# A helical minibinder against a Ficus carica gag domain protein

The starting design is an 83-residue minibinder that lays its first helix along its target, the retrotransposon gag domain-containing protein of Ficus carica.

Starting design: SKKAKIRVRILIRRAKNMKQFISEMIESEMYNARYRRQQAEEEAAAEEAEAEEERMSRLHNPVMALFNRIIAFLKRLLRRLLQ

Target sequence: MYYNKEILAAQQDEFNSMKQGSMTVMEAVKKFEQLACLCPKLIPNETEKVRRMMKMFQTDIAKQVNVGSSPPTLVSDCISRAIRAKYWINQDKEVRAQIFKAKKEDKAVVKQLQPR

Structure prediction before any mutation:
Amino acid sequence: MYYNKEILAAQQDEFNSMKQGSMTVMEAVKKFEQLACLCPKLIPNETEKVRRMMKMFQTDIAKQVNVGSSPPTLVSDCISRAIRAKYWINQDKEVRAQIFKAKKEDKAVVKQLQPR
Amino acid sequence: SKKAKIRVRILIRRAKNMKQFISEMIESEMYNARYRRQQAEEEAAAEEAEAEEERMSRLHNPVMALFNRIIAFLKRLLRRLLQ
Repeated sequence: MYYNKEILAAQQDEFNSMKQGSMTVMEAVKKFEQLACLCPKLIPNETEKVRRMMKMFQTDIAKQVNVGSSPPTLVSDCISRAIRAKYWINQDKEVRAQIFKAKKEDKAVVKQLQPR
Repeated sequence: SKKAKIRVRILIRRAKNMKQFISEMIESEMYNARYRRQQAEEEAAAEEAEAEEERMSRLHNPVMALFNRIIAFLKRLLRRLLQ
């Protein structure tokens, strides 16, 4: 019975399928590192580590990290950009929520002022 | 007023978002410091291994040359004894 091959394949599948989900960026990075230690052959160099880390992040974060002419080549840069991207995404969500709430209030006031 | 309540909720959300950002930046700096130390340790070990390999290579050539001289001398001596 080749349990070592089955265990390795299962570990590689878990690593390949890992996503940030609802975790914070640093929670996801810490879990990513734990799985990476179990699968060192999948990460032969820093370039591949950055590539896999980018695939793990939420899609909107990953898109914003890649914005511009200079994609990250270092793990430290990748993490820093992801944290900044999350900050700006959450700020944008808050601004859009403000605009939406303001529009609902204005529509309600206009309805109350209409004559019958 | 409804506008005052909305603005307070926005300020609370912005403060929470800033707190999370600062917390994660601090966590990332602690992680990066460990990561840099690990990389420096690996580079130092690799440099030491390369230096040791080079040192042994520098010894190998003169040692082999010395043995070749000894062997050549012994061959000449043997040839004289057989004449």

The early turns of this helix face target E94, Q98 and K101. In the middle, binder N17, M18 and F21 gather around target Y87, while binder E24 hydrogen-bonds to target T24 and the backbone of V25 and M26. Farther along, binder Y31 rests against target M26, V29 and I79.

Every structure is computed, and every effect reflects a model's assessment of the interface rather than a measurement. Swaps are made in the binder, and each variant is compared with the parent sequence, the best design up to that point.

## The middle of the helix and its flanks

Q20E leaves predicted binding about the same. Binder Q20 only grazes target T24 and K86, whereas glutamate forms a salt bridge with that lysine. The attraction may do little more than repay the cost of drawing the charges away from water. The swap is not kept.

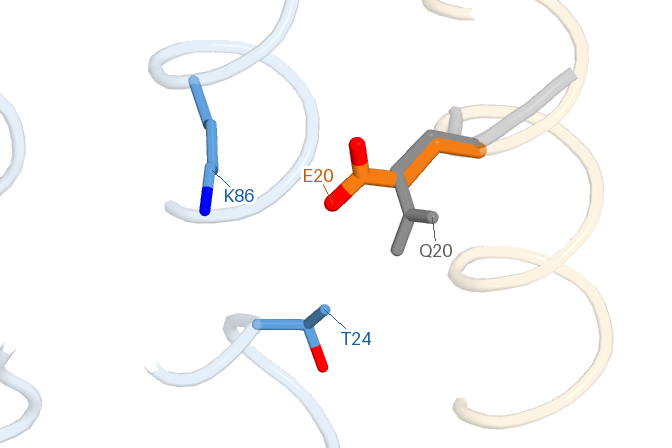
Q20E is shown with the old side chain in gray, the new one in orange, and target T24 and K86 in blue. The close-ups each come from a single predicted structure, whose polar contacts are dashed; the text counts only contacts that most of the models share.

R13Q/E27H/N32E is predicted to bind worse. The three original residues lie against target E94, M26 and S76, respectively. The variant cannot be placed reliably on the target, so its contacts offer no explanation.

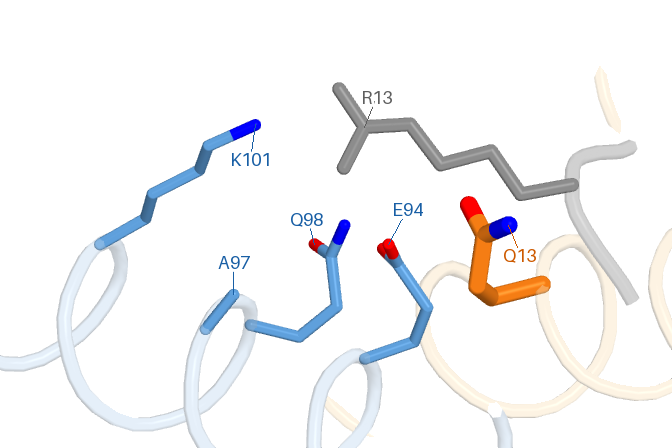
R13Q is shown beside target E94, A97, Q98 and K101.

For R13Y/N17L/Y31E, the predicted effect is negative. Binder Y13 still meets target E94, but L17 gives up the hydrogen bonds to target Y87 and N90. Binder E31 loses the tyrosine's packing and its hydrogen bond to target E33. A carboxylate plausibly suits this largely nonpolar patch poorly, though no swap is isolated.

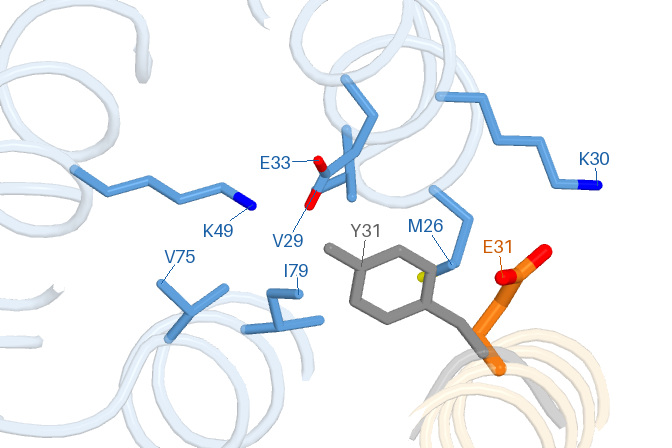
Y31E is shown among target residues including M26, V29, K30, E33 and I79.

K3G/N17V has an essentially neutral predicted effect and is not retained. Glycine removes a glancing contact with target E105. Valine trades the asparagine's hydrogen bonds for packing against target Y87, N90 and Q91, which suggests that those bonds are replaceable.

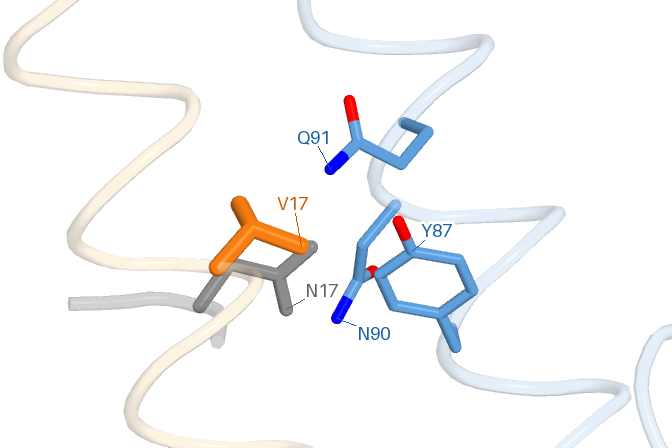
N17V is shown with target Y87, N90 and Q91.

## The early turns and the rest of the binding face

With I10S, predicted binding is stronger. Isoleucine leans on target Q98; serine keeps that contact, and also packs against and hydrogen-bonds to target E94. Nearby, binder I6 reaches target Q98, and binder K3 gains packing with target E105 and a salt bridge to D106. A small hydroxyl side chain seems to let the helix settle onto this polar surface. The variant becomes the parent sequence.

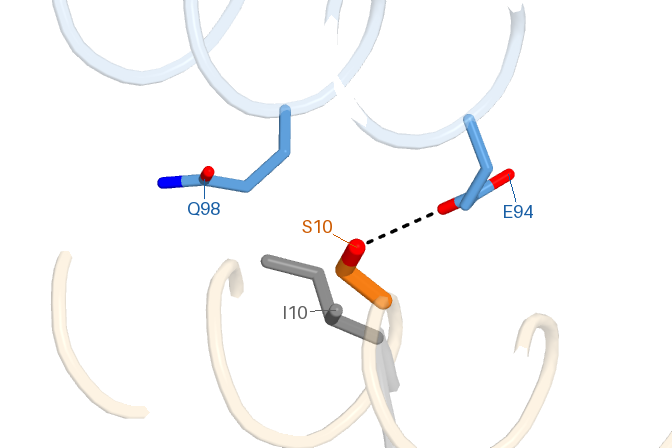
I10S is shown with target E94 and Q98.

I6V/N17Q/Q20L weakens predicted binding. The shorter valine loses the isoleucine's packing against target Q98 and K101. Binder Q17 preserves a hydrogen bond to target Q91, and L20 gains packing with target T24. A looser hold by the early turns may outweigh that gain.

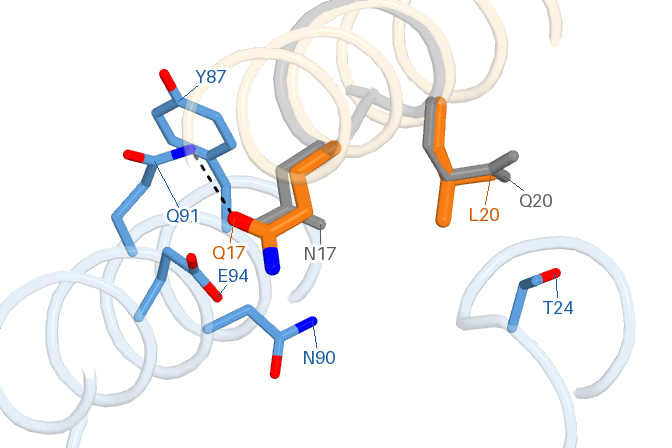
N17Q/Q20L is shown with target T24, Y87, N90, Q91 and E94.

The predicted effect of K2H/S10Q/Q20N is negative. Binder Q10 still touches target Q98 but lacks the serine's bond to target E94, so polarity alone may not suffice here. Binder H2 loses the lysine's contact with target E105, N20 finds no stable partner, and the salt bridge from binder K3 to target D106 disappears.

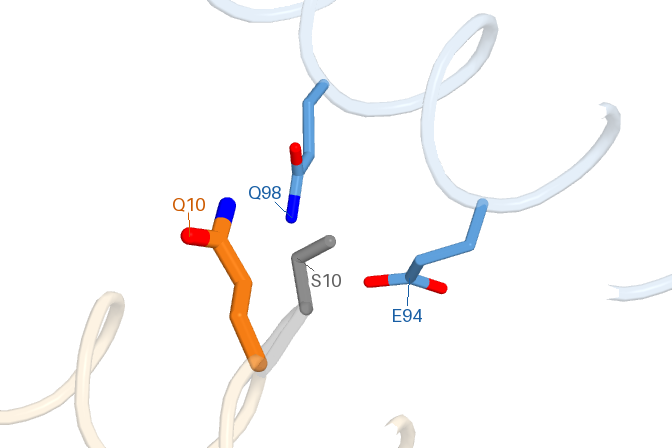
S10Q is shown beside target E94 and Q98.

R14T is predicted to bind worse. The arginine stretches across target Q91, E94 and V95, whereas threonine only brushes the first two. Binder I6 and S10 also lose packing, suggesting that the long side chain helps seat the preceding turns.

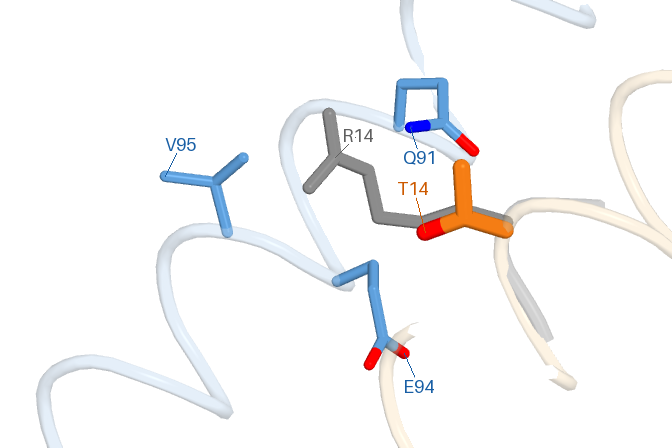
R14T is shown with target Q91, E94 and V95.

Predicted binding is weaker for I6V/M25F. Valine retains contact with target K101 but not Q98, and phenylalanine scarcely reaches target I83, against which methionine lies. Shorter reach at one site or a rigid ring at the other could be responsible.

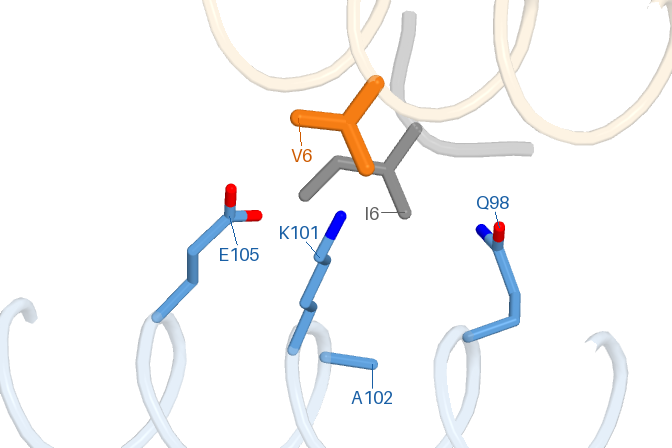
I6V is shown with target Q98, K101, A102 and E105.

R9I/S10L/Y31F has a negative predicted effect. Binder position 9 is peripheral before and after. The other swaps keep most of their packing, but each removes a hydroxyl and its hydrogen bond, to target E94 from position 10 and to target E33 from position 31. Either loss may matter, as may the contacts shed by binder K2 and K3.

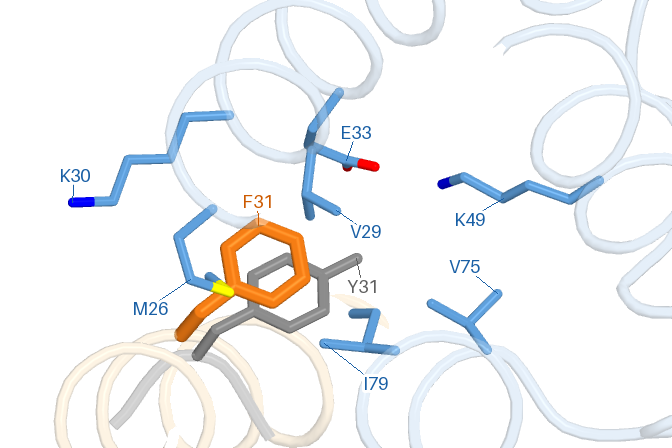
Y31F is shown among target residues including M26, V29, E33, V75 and I79.

## Around the target's T24 loop and Y87

E24R/E27N is predicted to bind far worse. In the parent sequence, binder E24 hydrogen-bonds to target T24, V25 and M26, and binder E27 pairs with target K30. The variant has no dependable modelled placement. Reversing one negative charge and removing another near target K86 and K30 is a plausible cause.

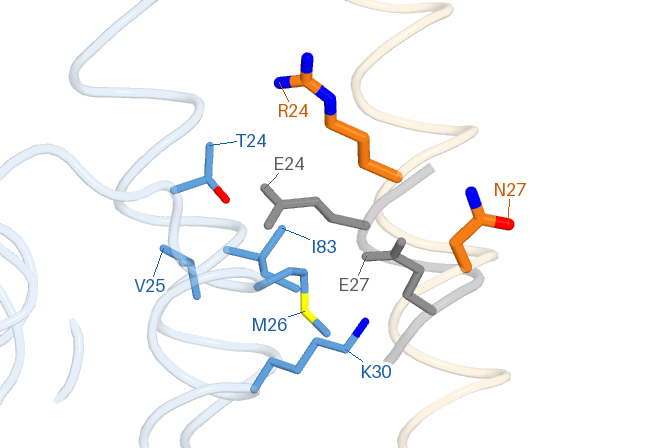
E24R/E27N is shown with target T24, V25, M26, K30 and I83.

With R7V/N17D/Y35F, predicted binding is much weaker. Binder position 7 remains marginal. Aspartate stays against target Y87 but loses the hydrogen bond to Q91, while phenylalanine gives up the tyrosine's contacts with target E46 and V75. Binder I6 and R14 lose packing too, so the damage may be spread along the helix.

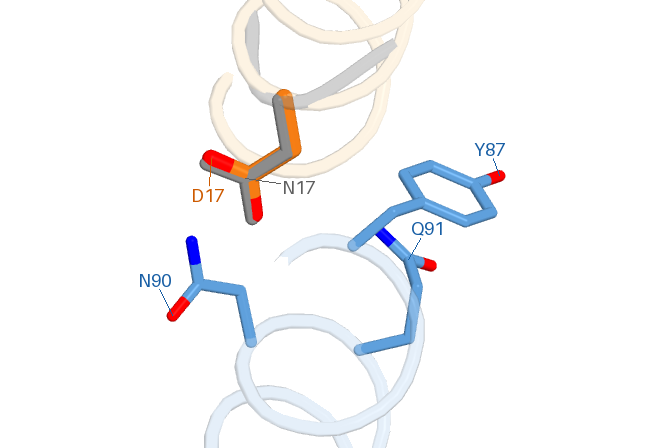
N17D is shown with target Y87, N90 and Q91.

E24D makes no appreciable difference to predicted binding, and the parent sequence stands. The shorter acid still lies against target M26 and I83 but loses the glutamate's hydrogen bonds. Negative charge may therefore matter more here than those particular bonds.

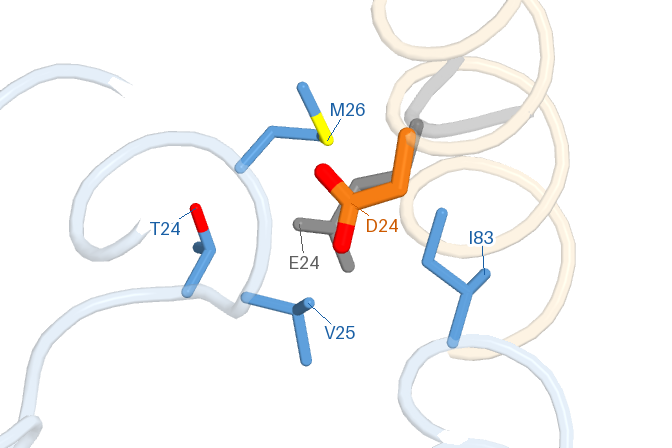
E24D is shown beside target T24, V25, M26 and I83.

## The charged patches at target E105 and K86

The predicted effect of I6R/Q20E/E43G is positive. Where isoleucine meets target Q98 and K101, arginine extends to A102 and E105 as well, hydrogen-bonding to Q98 and forming a salt bridge with E105. Binder K3 loses its contacts in this area. Binder E20 pairs with target K86, and loop position 43 has no lasting contact in either form. Since Q20E alone is neutral in the starting design, arginine's reach and charge are the likeliest explanation, although they are not tested separately. All three swaps are carried forward.

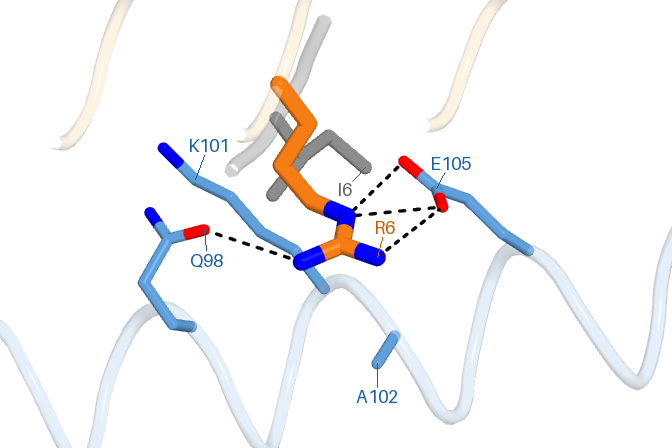
I6R is shown with target Q98, K101, A102 and E105.

## The surface around target M26 and I83

E24M/E42A/N61A is predicted to bind worse. Methionine preserves packing with target V25, M26 and I83 but makes none of the glutamate's hydrogen bonds, and binder E20 loses its bridge to target K86. Binder positions 42, in a loop, and 61, in the second helix, stay off the interface, making the missing carboxylate the probable cause.

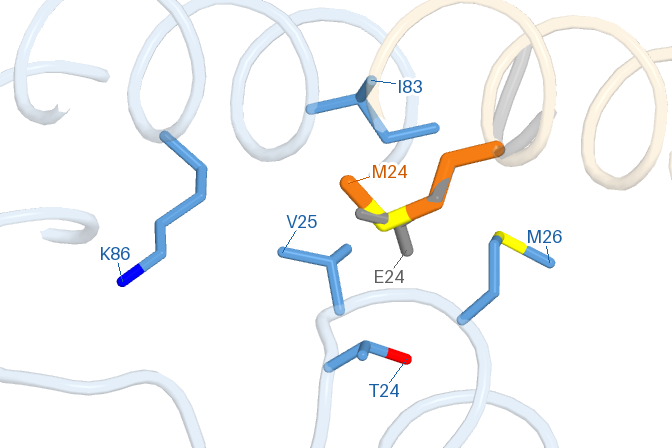
E24M is shown with target T24, V25, M26, I83 and K86.

For K2Q/E24Q/Y31K, the predicted effect is strongly negative. The swaps replace the binder's partners for target E105, the T24 region and the patch around V29 and I79 all at once. No reliable arrangement of the complex emerges, so the loss cannot be traced to particular contacts.

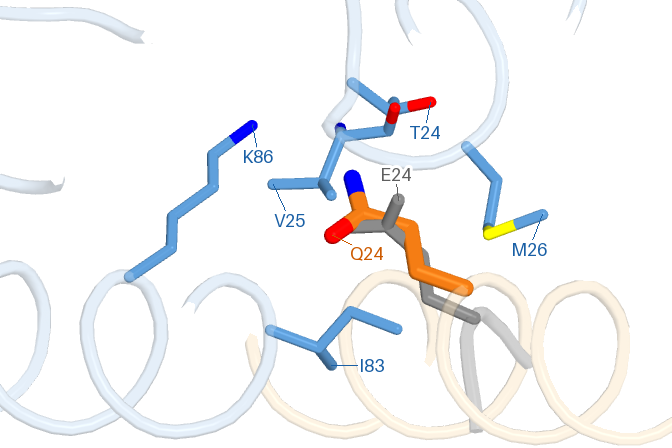
E24Q is shown, with the variant laid onto the parent sequence's pose, beside target T24, V25, M26, I83 and K86.

M18W/E24H makes predicted binding far weaker. Tryptophan contacts target Y87, as methionine does. Histidine keeps the glutamate's packing partners without its negative charge or hydrogen bonds, and binder E20 again parts from target K86. Filling the space at position 24 appears insufficient, though the bulky tryptophan may contribute.

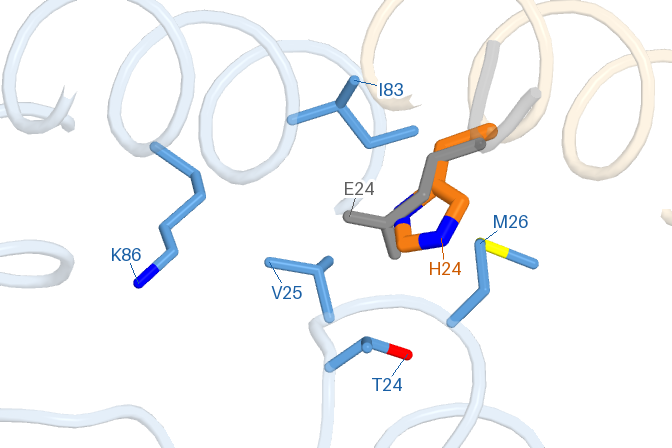
E24H is shown with target T24, V25, M26, I83 and K86.

E24D/S28L is predicted to bind better. Binder S28 touches target M26, whereas leucine lies across target I79, S80 and I83. Aspartate here keeps hydrogen bonds to target T24 and the V25 backbone. Because E24D alone is neutral in an earlier parent sequence, the gain probably comes from leucine covering the two isoleucines, although the swaps may cooperate. Both are kept.

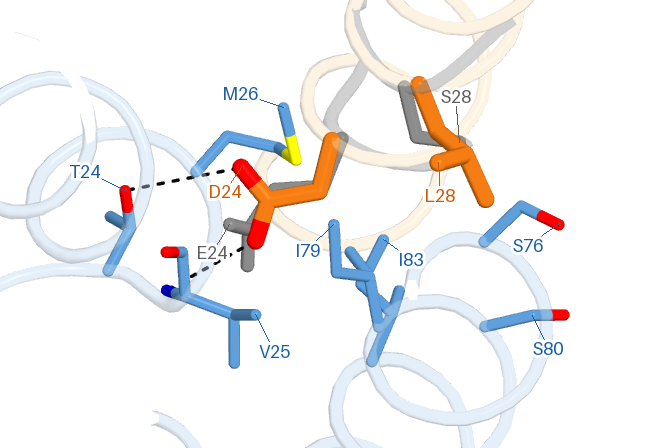
E24D/S28L is shown with target T24, V25, M26, S76, I79, S80 and I83.

## The interface as a whole

The best design carries I6R/I10S/Q20E/E24D/S28L/E43G and is predicted to bind far better than the starting design, with a confidently modelled interface.

Final design: SKKAKRRVRSLIRRAKNMKEFISDMIELEMYNARYRRQQAEEGAAAEEAEAEEERMSRLHNPVMALFNRIIAFLKRLLRRLLQ

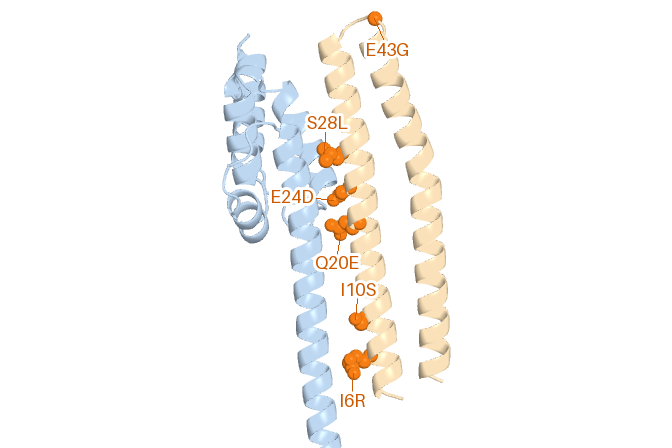
The final complex shows the target in pale blue and the binder in pale orange, with side chains that differ from the start as orange spheres.

The predictions favor a helix that is polar where it faces target E94 to E105 and more hydrophobic where it crosses target I79 and I83. In the binder's early turns, they favor a long, positive side chain at 6, a small hydroxyl at 10 and arginine at 14, the last two supported by single swaps. Binder N17, M18 and F21 surround target Y87, although valine appears tolerated at 17 and F21 is never varied. Farther along, the favored pattern is an acid of either length at 24, methionine at 25, glutamate at 27 for target K30, leucine at 28 and tyrosine at 31. Binder E20 adds a salt bridge to target K86 but no evident benefit alone.

The most consistent warning is against losing the acid at binder position 24, since every such variant is predicted to bind worse, though each carries other swaps. Shortening R14 to threonine is disfavored by itself. With less certainty, because the swaps come in groups, the predictions also argue against valine at 6, larger residues at 10, aspartate at 17 and replacing the tyrosine at 31 or 35.